# Editing a helical minibinder against a Curtobacterium nucleotidyl transferase domain

The starting design was a 70-residue, three-helix minibinder that laid its first helix across the target, with support from the second. The target was a polymerase nucleotidyl transferase domain-containing protein from Curtobacterium, possibly just one domain of it.

Target sequence: MALVSPGSLIRAARDDIAMSLEDLAVGVSISTEAVRQYEEDVVCPSPQVLALMLTAARLRSSIPLALHARSILALAERYRLTDVRVFGSAVHGRDTERSDIDLLVSLAPGATLFDLGGFAHEVEQLTGFPVDLLVEDHDLAHDPNFGHVVDDAVRL

Starting binder: MSEMDLYQKYLYKKVKRYAKGKGKDLVKEIVKSYFKPLKKEISENGKYTNDKLEKMEDDLIKDVKEKLGV

Folding the sequences together gives this model.
């Protein structure tokens, strides 16, 4: 299993907006060498420093979604959820640092509705973004426009 | 957080999505539809009494309506 490192997340965020290593360093008031060391995983940033750097790099929700995709799929299996798909702004490249991660799942045999709350929470903890979790069988019954979500959804 | 707390958090987001776009009288129906399978499963395994489950459902409907301003 490939693990997402703090450094890879920082680098992915600043590359996404074409921010130079020097611009990020200025933005968070640390040396370029320190930023380099964080990105290369030579030094592990504190949670506070990591949050500062990701905020400055304007980390958008689809980046940790993509980087953690395999871990999210493993969590889904643990919570008896299947057919994990992404929908919403991330599919169209319009997600921002303020966007939710929008996921669509199906329930496997033995799943309970408590599994939905647990899964959503763990994905929020893993990615740092709020999760909006829809259930294909259940949510379709409540929203005649749900079909647009299903049509737009892509496999994680 | 307890598993019920995490489920309530999940359900609030669900109702917020549907009630905001569809009218406020759906809040009760949405909550009941999501809670109905849970009530059946939990009642069968004896974890909560039926009276307790009904109160939890009523409290959840009230809380969601308050947060949505209905």
């Amino acid at each position: 299993m490939a693990l997402v490192s703090p450094g890879s997340l920082i680098r992915a965020a600043r590359d996404d907006i074409a921010m130079s290593l020097e611009d990020l360093a200025v933005g968070v008031s640390i040396s370029t060498e320190a930023v380099r060391q964080y990105e290369e995983d030579v030094v592990c940033p504190s949670p506070q420093v990591l949050a500062l750097m990701l905020t400055a790099a304007r980390l958008r929700s689809s980046i940790p979604l993509a980087l953690h995709a395999r871990s999210i799929l493993a969590l889904a299996e643990r919570y008896r959820l299947t057919d994990v798909r992404v929908f919403g702004s991330a599919v169209h490249g319009r997600d921002t640092e303020r966007s939710d991660i929008d996921l669509l799942v199906s329930l496997a045999p033995g799943a309970t509705l408590f599994d939905l709350g647990g899964f959503a929470h763990e994905v929020e903890q893993l990615t740092g973004f709020p999760v909006d979790l829809l259930v294909e069988d259940h949510d379709l019954a409540h929203d005649p426009n749900f079909g647009h979500v299903v049509d737009d959804a892509v496999r994680l | 957080m307890s598993e019920m707390d995490l489920y309530q958090k999940y359900l609030y987001k669900k109702v917020k999505r549907y009630a905001k776009g569809k009218g406020k009288d759906l809040v009760k129906e949405i909550v009941k539809s999501y809670f109905k399978p849970l009530k059946k499963e939990i009642s069968e395994n004896g974890k909560y009494t039926n009276d307790k489950l009904e109160k939890m459902e009523d409290d959840l409907i009230k809380d969601v309506k308050e947060k949505l301003g209905v």

All structures here were predicted, and every change in binding was computed from them rather than measured.

At one end of helix 1, the binder's Glu3, Met4 and Tyr7 gathered around the target's Phe114. In the middle, binder Tyr10 rested against target Leu116 and Leu133. Binder Lys9, Lys13, Lys14 and Arg17 paired with the target's acidic Glu124, Asp132 and Asp139. Throughout, residues numbered above 70 belong to the target, and the rest to the binder.

## Trial 1

Lys14→Gln and Arg17→Asp replaced residues that formed salt bridges with target Asp139 and Asp132, respectively. The variant ranked far lower than the start and had no reliable placement on the target. Removing two positive charges and adding a negative one probably clashed with this acidic surface.

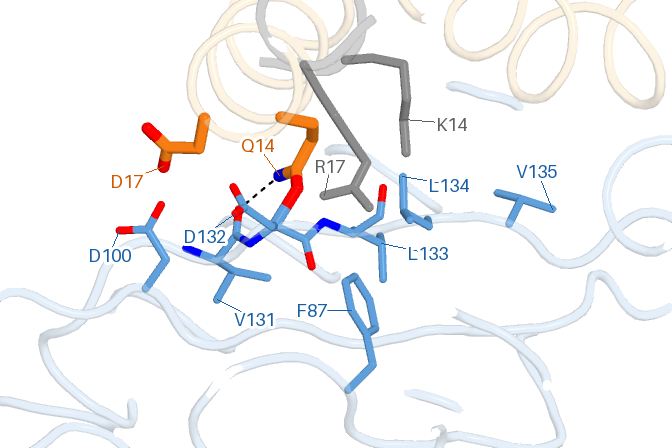
Lys14→Gln and Arg17→Asp near target Asp132 and Leu134, with old side chains gray, new ones orange and target residues blue. Only one of the repeated predictions is pictured each time, with dashes for its possible hydrogen bonds; the text follows the consensus of the predictions, so the two can differ.

## Trial 2

Tyr10→Gln changed the ring that lay against target Leu116 and Leu133 and hydrogen-bonded to the latter's backbone. It was predicted to be very harmful, and no convincing complex emerged. Glutamine can hydrogen-bond, but it presumably could not cover the leucines as a ring did.

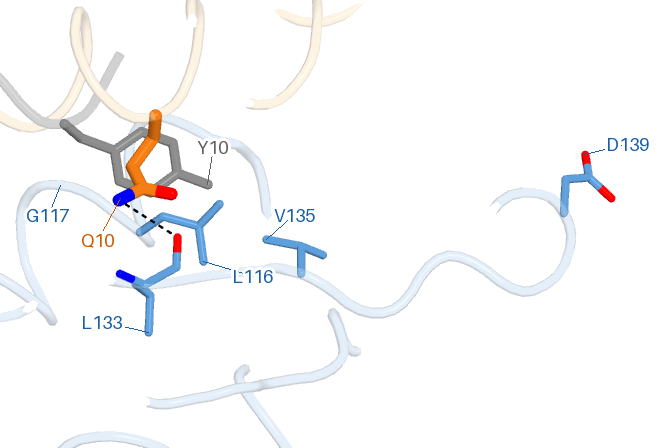
Tyr10→Gln beside target Leu116 and Leu133.

## Trial 3

Lys13→Asn came with Glu57→Gln. The lysine had bonded to target Glu124 and the Val131 backbone, while Glu57, in helix 3, had no lasting partner. The pair ranked higher and became the working design.

Asn13 held no steady contact and Gln57 only grazed Leu113 and His138, but the binder shifted. Arg17 gained target Phe87 and Asp102, while Pro37 and Leu38 in helix 2 lost their contacts. The new seating may explain the gain, which cannot be assigned to either edit.

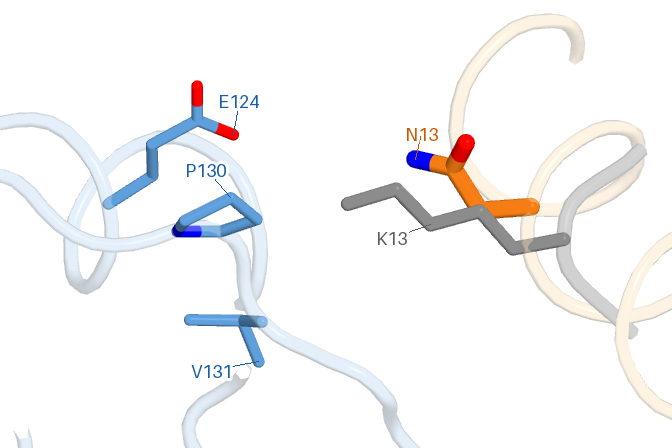
Lys13→Asn near target Glu124 and Val131.

## Trial 4

Glu3→Met altered a residue leaning on target Phe114. This ranked far below the working design, with no dependable binding mode. The contacts do not explain why, although glutamate near a helix's N-terminus often stabilizes that helix.

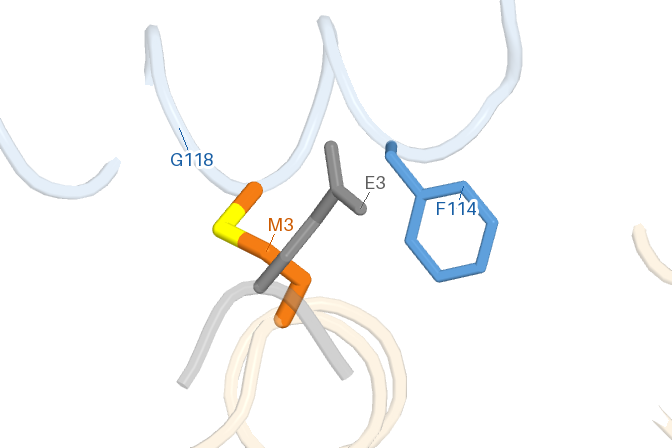
Glu3→Met beside target Phe114 and Gly118.

## Trial 5

Tyr7→Arg and Leu53→Asp changed two residues that both touched target Leu113 and Phe114. Together they were predicted to be very harmful, and the binder could not be placed with confidence. Burying charges against this greasy patch was the likely cost.

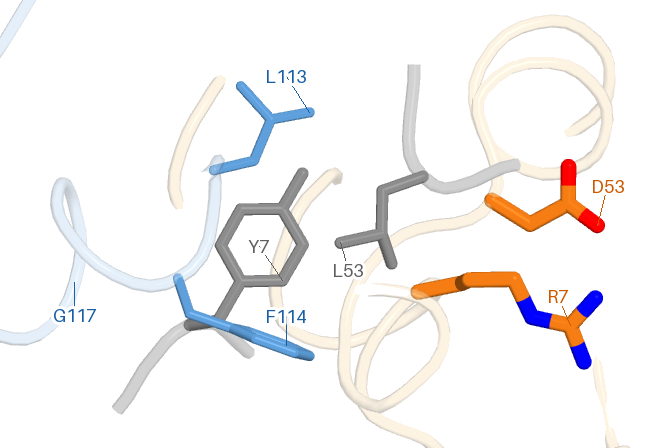
Tyr7→Arg and Leu53→Asp, overlaid on the earlier pose, near target Leu113 and Phe114.

## Trial 6

Tyr48→Phe took the hydroxyl off a loop residue with no stable target contact. The edit was predicted to be harmless, ranking about level, and was not kept. Phe48 made no steady contact either, and Tyr18 lost its hydrogen bond to target Asp139. The hydroxyl at 48 seemed dispensable.

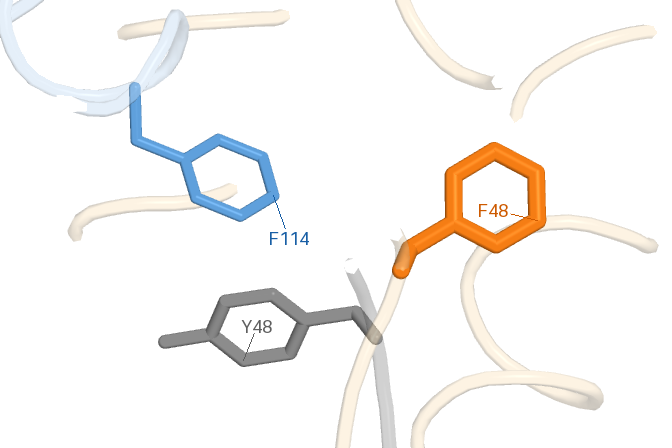
Tyr48→Phe with target Phe114.

## Trial 7

Tyr48→Asp put a small, charged side chain at the same loop position. The variant ranked far lower and lacked a trustworthy pose. Since the tyrosine had no steady target contact to lose, the loop may need some nonpolar bulk here to hold its shape.

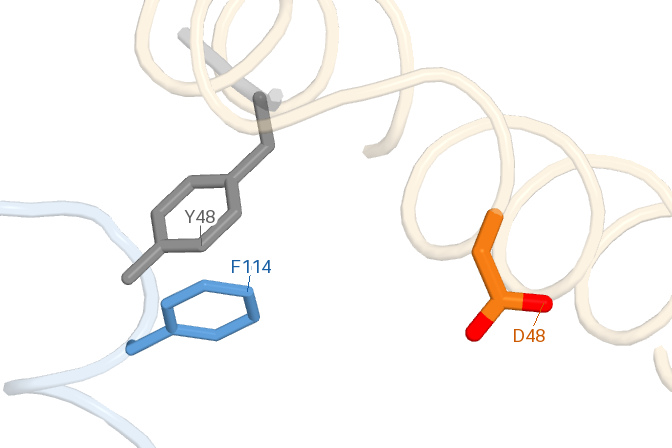
Tyr48→Asp, overlaid on the earlier pose, with target Phe114.

## Trial 8

Met4→Leu changed a contact with target Phe114, and Tyr48→Val changed the loop again. The combination was predicted to be helpful, and both edits were carried forward.

Leu4 still met Phe114, and Val48 brushed it. Lys16 gained a salt bridge to target Asp100, while Tyr18 moved its hydrogen bond from Asp139 to Asp143. Compact aliphatic side chains may have fitted better around Phe114, but neither edit was tested alone.

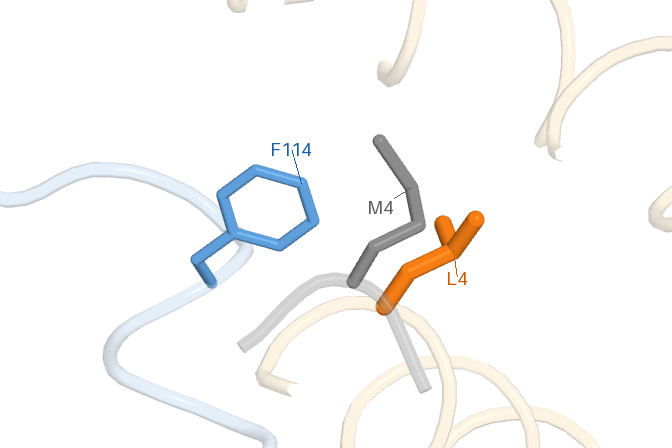
Met4→Leu beside target Phe114.

## Trial 9

Glu3→Met recurred in the new working design, where the glutamate still lay against target Phe114. It ranked lower. Met3 kept that contact, but the bonds from Lys16 to Asp100 and from Tyr18 to Asp143 disappeared. Glutamate was thus preferred in two backgrounds, perhaps for its effect on the helix.

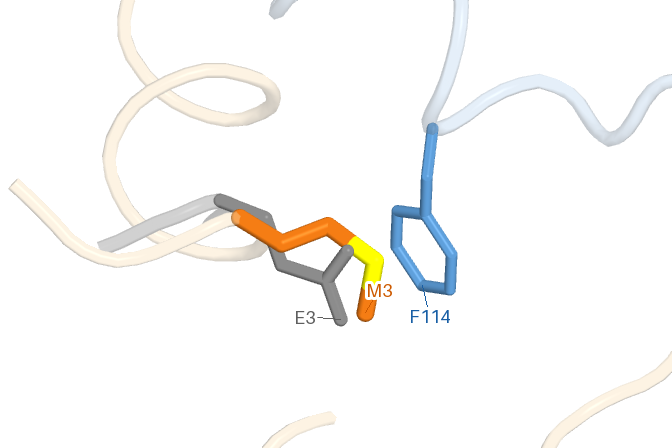
Glu3→Met next to target Phe114.

## Trial 10

Tyr10→His was paired with Asn50→Ile. Tyr10 touched target Leu116, Gly117 and Leu133, while Asn50 met Thr112 and hydrogen-bonded to the Leu113 backbone. The pair was predicted to be harmful. His10 kept the same neighbors, whereas Ile50 lost its hold. The missing hydrogen bond is a plausible cause, though the smaller, more polar ring may have contributed.

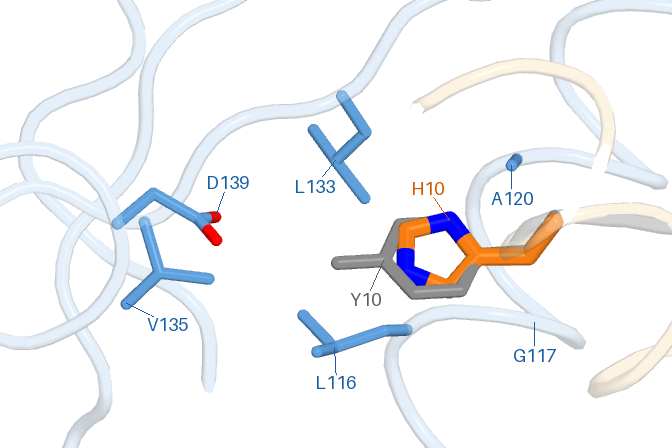
Tyr10→His among target Leu116, Gly117 and Leu133.

## Trial 11

Asn13→Pro replaced a residue that only skimmed target Glu124 and Pro130 through Asp132. The ranking fell far lower, and the model found no credible docking. Proline lacks a backbone amide hydrogen and probably disrupted the main interface helix.

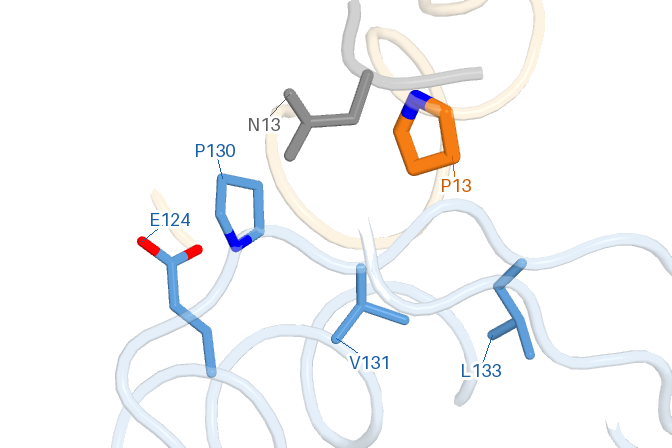
Asn13→Pro, overlaid on the earlier pose, near target Glu124, Pro130 and Val131.

## Trial 12

Glu3→Leu and Leu53→Tyr changed two neighbors of target Phe114, the second also touching Leu113. They were predicted to be very harmful, leaving the binder's position uncertain. Tyrosine may have crowded the patch, but replacing Glu3 had already been costly on its own.

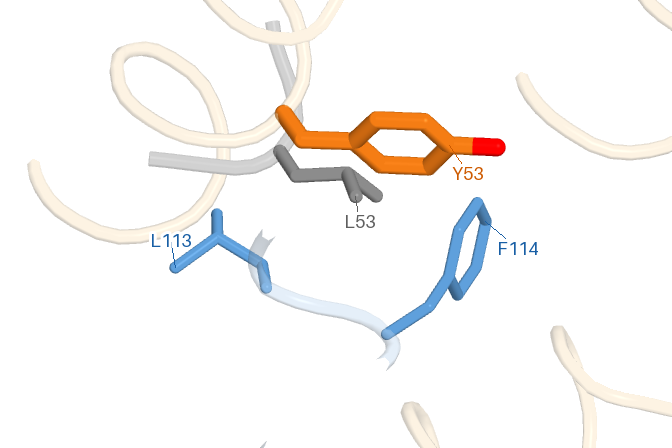
Leu53→Tyr beside target Leu113 and Phe114.

## Trial 13

Lys65→Gln neutralized a helix 3 residue that formed a salt bridge with target Asp143. The ranking was essentially unchanged, and the working design kept its lysine. Gln65 hydrogen-bonded to the same aspartate, so a neutral polar partner apparently sufficed.

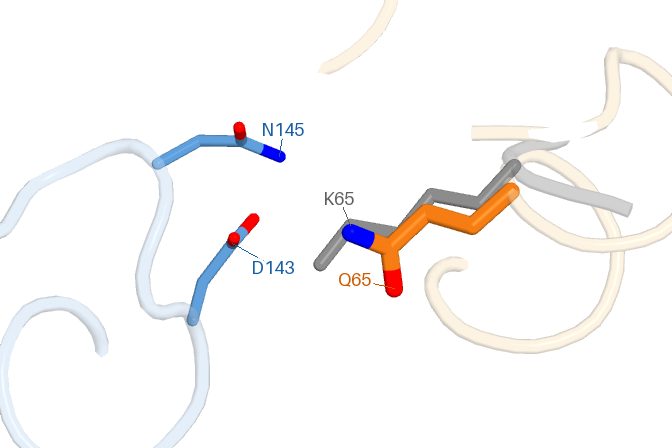
Lys65→Gln near target Asp143 and Asn145.

## Trial 14

Leu6→Ile altered the contact with target Gly117 and His121, and Lys65→Val the one with Asp143. This variant ranked lower. Ile6 retained both neighbors, but Val65 had no steady partner. The lost polar contact could be responsible, as could placing two β-branched residues in helices.

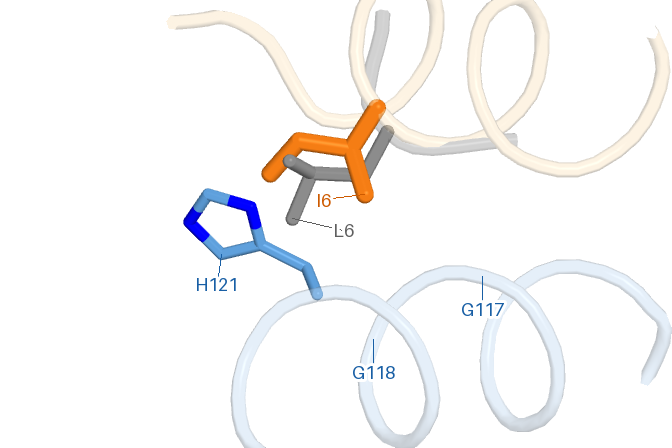
Leu6→Ile beside target Gly117 and His121.

## Trial 15

Asn13→Arg lengthened the side chain that sat loosely by target Val131 and Asp132. It was predicted to be helpful and joined the working design.

Arg13 formed salt bridges with Asp100 and Asp132 and hydrogen-bonded to the Val131 backbone, while Lys16 gave up Asp100. Arginine's reach and broad, charged tip probably let it engage these acceptors at once.

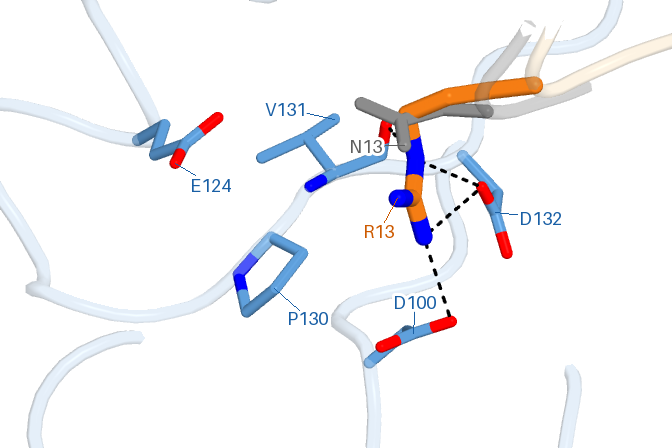
Asn13→Arg near target Asp100, Val131 and Asp132.

## Trial 16

Glu3→Arg reversed a charge beside target Phe114, and Gln57→Phe replaced a residue resting on Leu113. The result ranked far lower. Arg3 stayed on Phe114 and Phe57 met His138 and His142, but Arg17 lost its salt bridges to Asp102 and Asp132. Either edit may have eased helix 1 away from those acids.

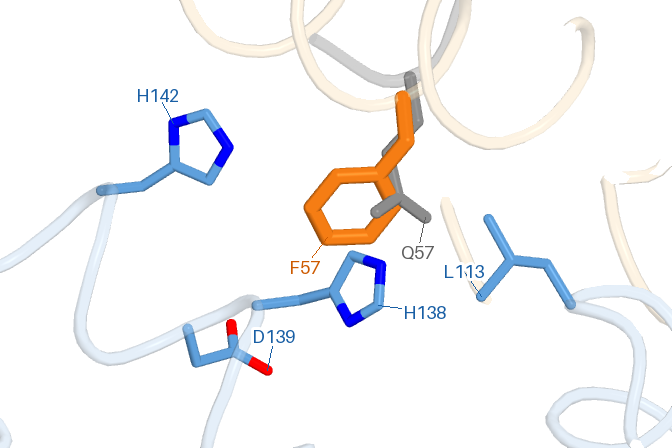
Gln57→Phe among target Leu113, His138 and His142.

## Trial 17

Arg13→Ile exchanged the residue bonded to target Asp100, Asp132 and the Val131 backbone. The swap was predicted to be harmful. Ile13 merely rested against Asp132, and Arg17 lost Asp102, supporting the idea that arginine's polar bonds mattered here.

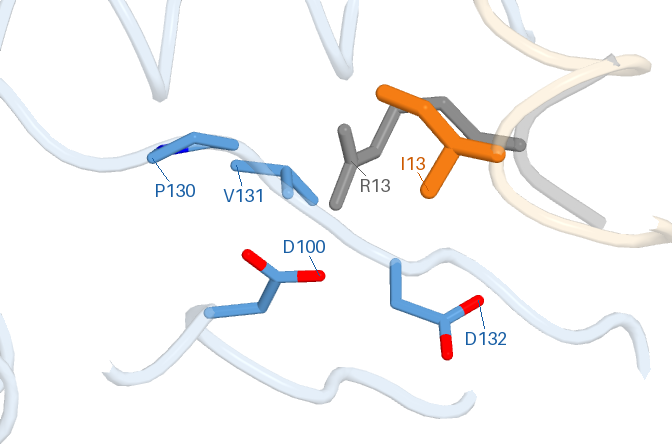
Arg13→Ile near target Asp100, Val131 and Asp132.

## Trial 18

Tyr7→Ile substituted a branched aliphatic side chain for the ring on target Leu113 and Phe114. It ranked higher and was kept.

Ile7 held both contacts. Tyr10 gained Leu113 and Arg17 gained Phe87 and Leu134, although Leu4 left Phe114. The smaller side chain may have let helix 1 settle more snugly along the target.

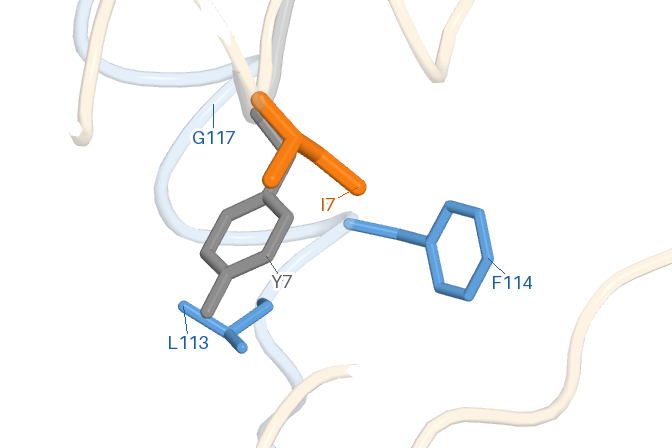
Tyr7→Ile beside target Leu113 and Phe114.

## Trial 19

Tyr10→Arg came with Tyr18→Trp. Tyr10 lay among target Leu113, Leu116 and Leu133, while Tyr18 hydrogen-bonded to Asp139 and touched His142, Asp143 and Phe146. The pair was predicted to be very harmful and gave no well-defined complex. A charge among leucines is a likely culprit, though tryptophan's bulk may also have interfered.

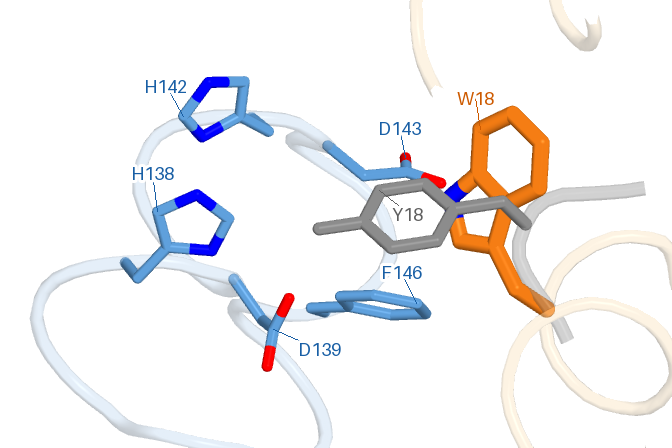
Tyr18→Trp, overlaid on the earlier pose, near target Asp139, His142 and Phe146.

## The final design

The best design came from trial 18 and ranked far higher than the start, with a confidently predicted interface. Its net edits were Met4→Leu, Tyr7→Ile, Lys13→Arg (by way of asparagine), Tyr48→Val and Glu57→Gln. Helix 1 still dominated, but helix 3 had taken over the supporting role from helix 2.

Final binder: MSELDLIQKYLYRKVKRYAKGKGKDLVKEIVKSYFKPLKKEISENGKVTNDKLEKMQDDLIKDVKEKLGV

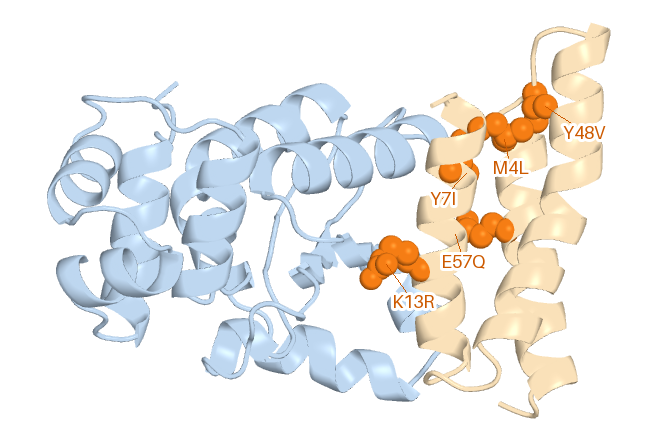
The final complex, with the target pale blue, the binder pale orange and side chains that differ from the start as orange spheres.

## What this target wants

The predictions favor nonpolar cover for the target's Leu113, Phe114, Leu116 and Leu133. In the binder, that means isoleucine at 7, tyrosine at 10 and probably leucine at 53, with Leu6 alongside on Gly117 and His121.

Over the target's acidic surface, they favor long, positive side chains: Arg13 for Asp100 and Asp132, Arg17 for Asp102 and Asp132, Lys14 for Asp139 and Lys9 for Glu124. Tyr18 and Asn50 add modelled hydrogen bonds, and position 65 accepts lysine or glutamine.

They also favor keeping Glu3 and an aromatic or nonpolar residue at 48, preferences that contacts alone would not reveal. They argue against proline within helix 1, a small polar residue at 10 and, on the evidence of paired edits, charges on the hydrophobic patch or an acid facing the target's aspartates.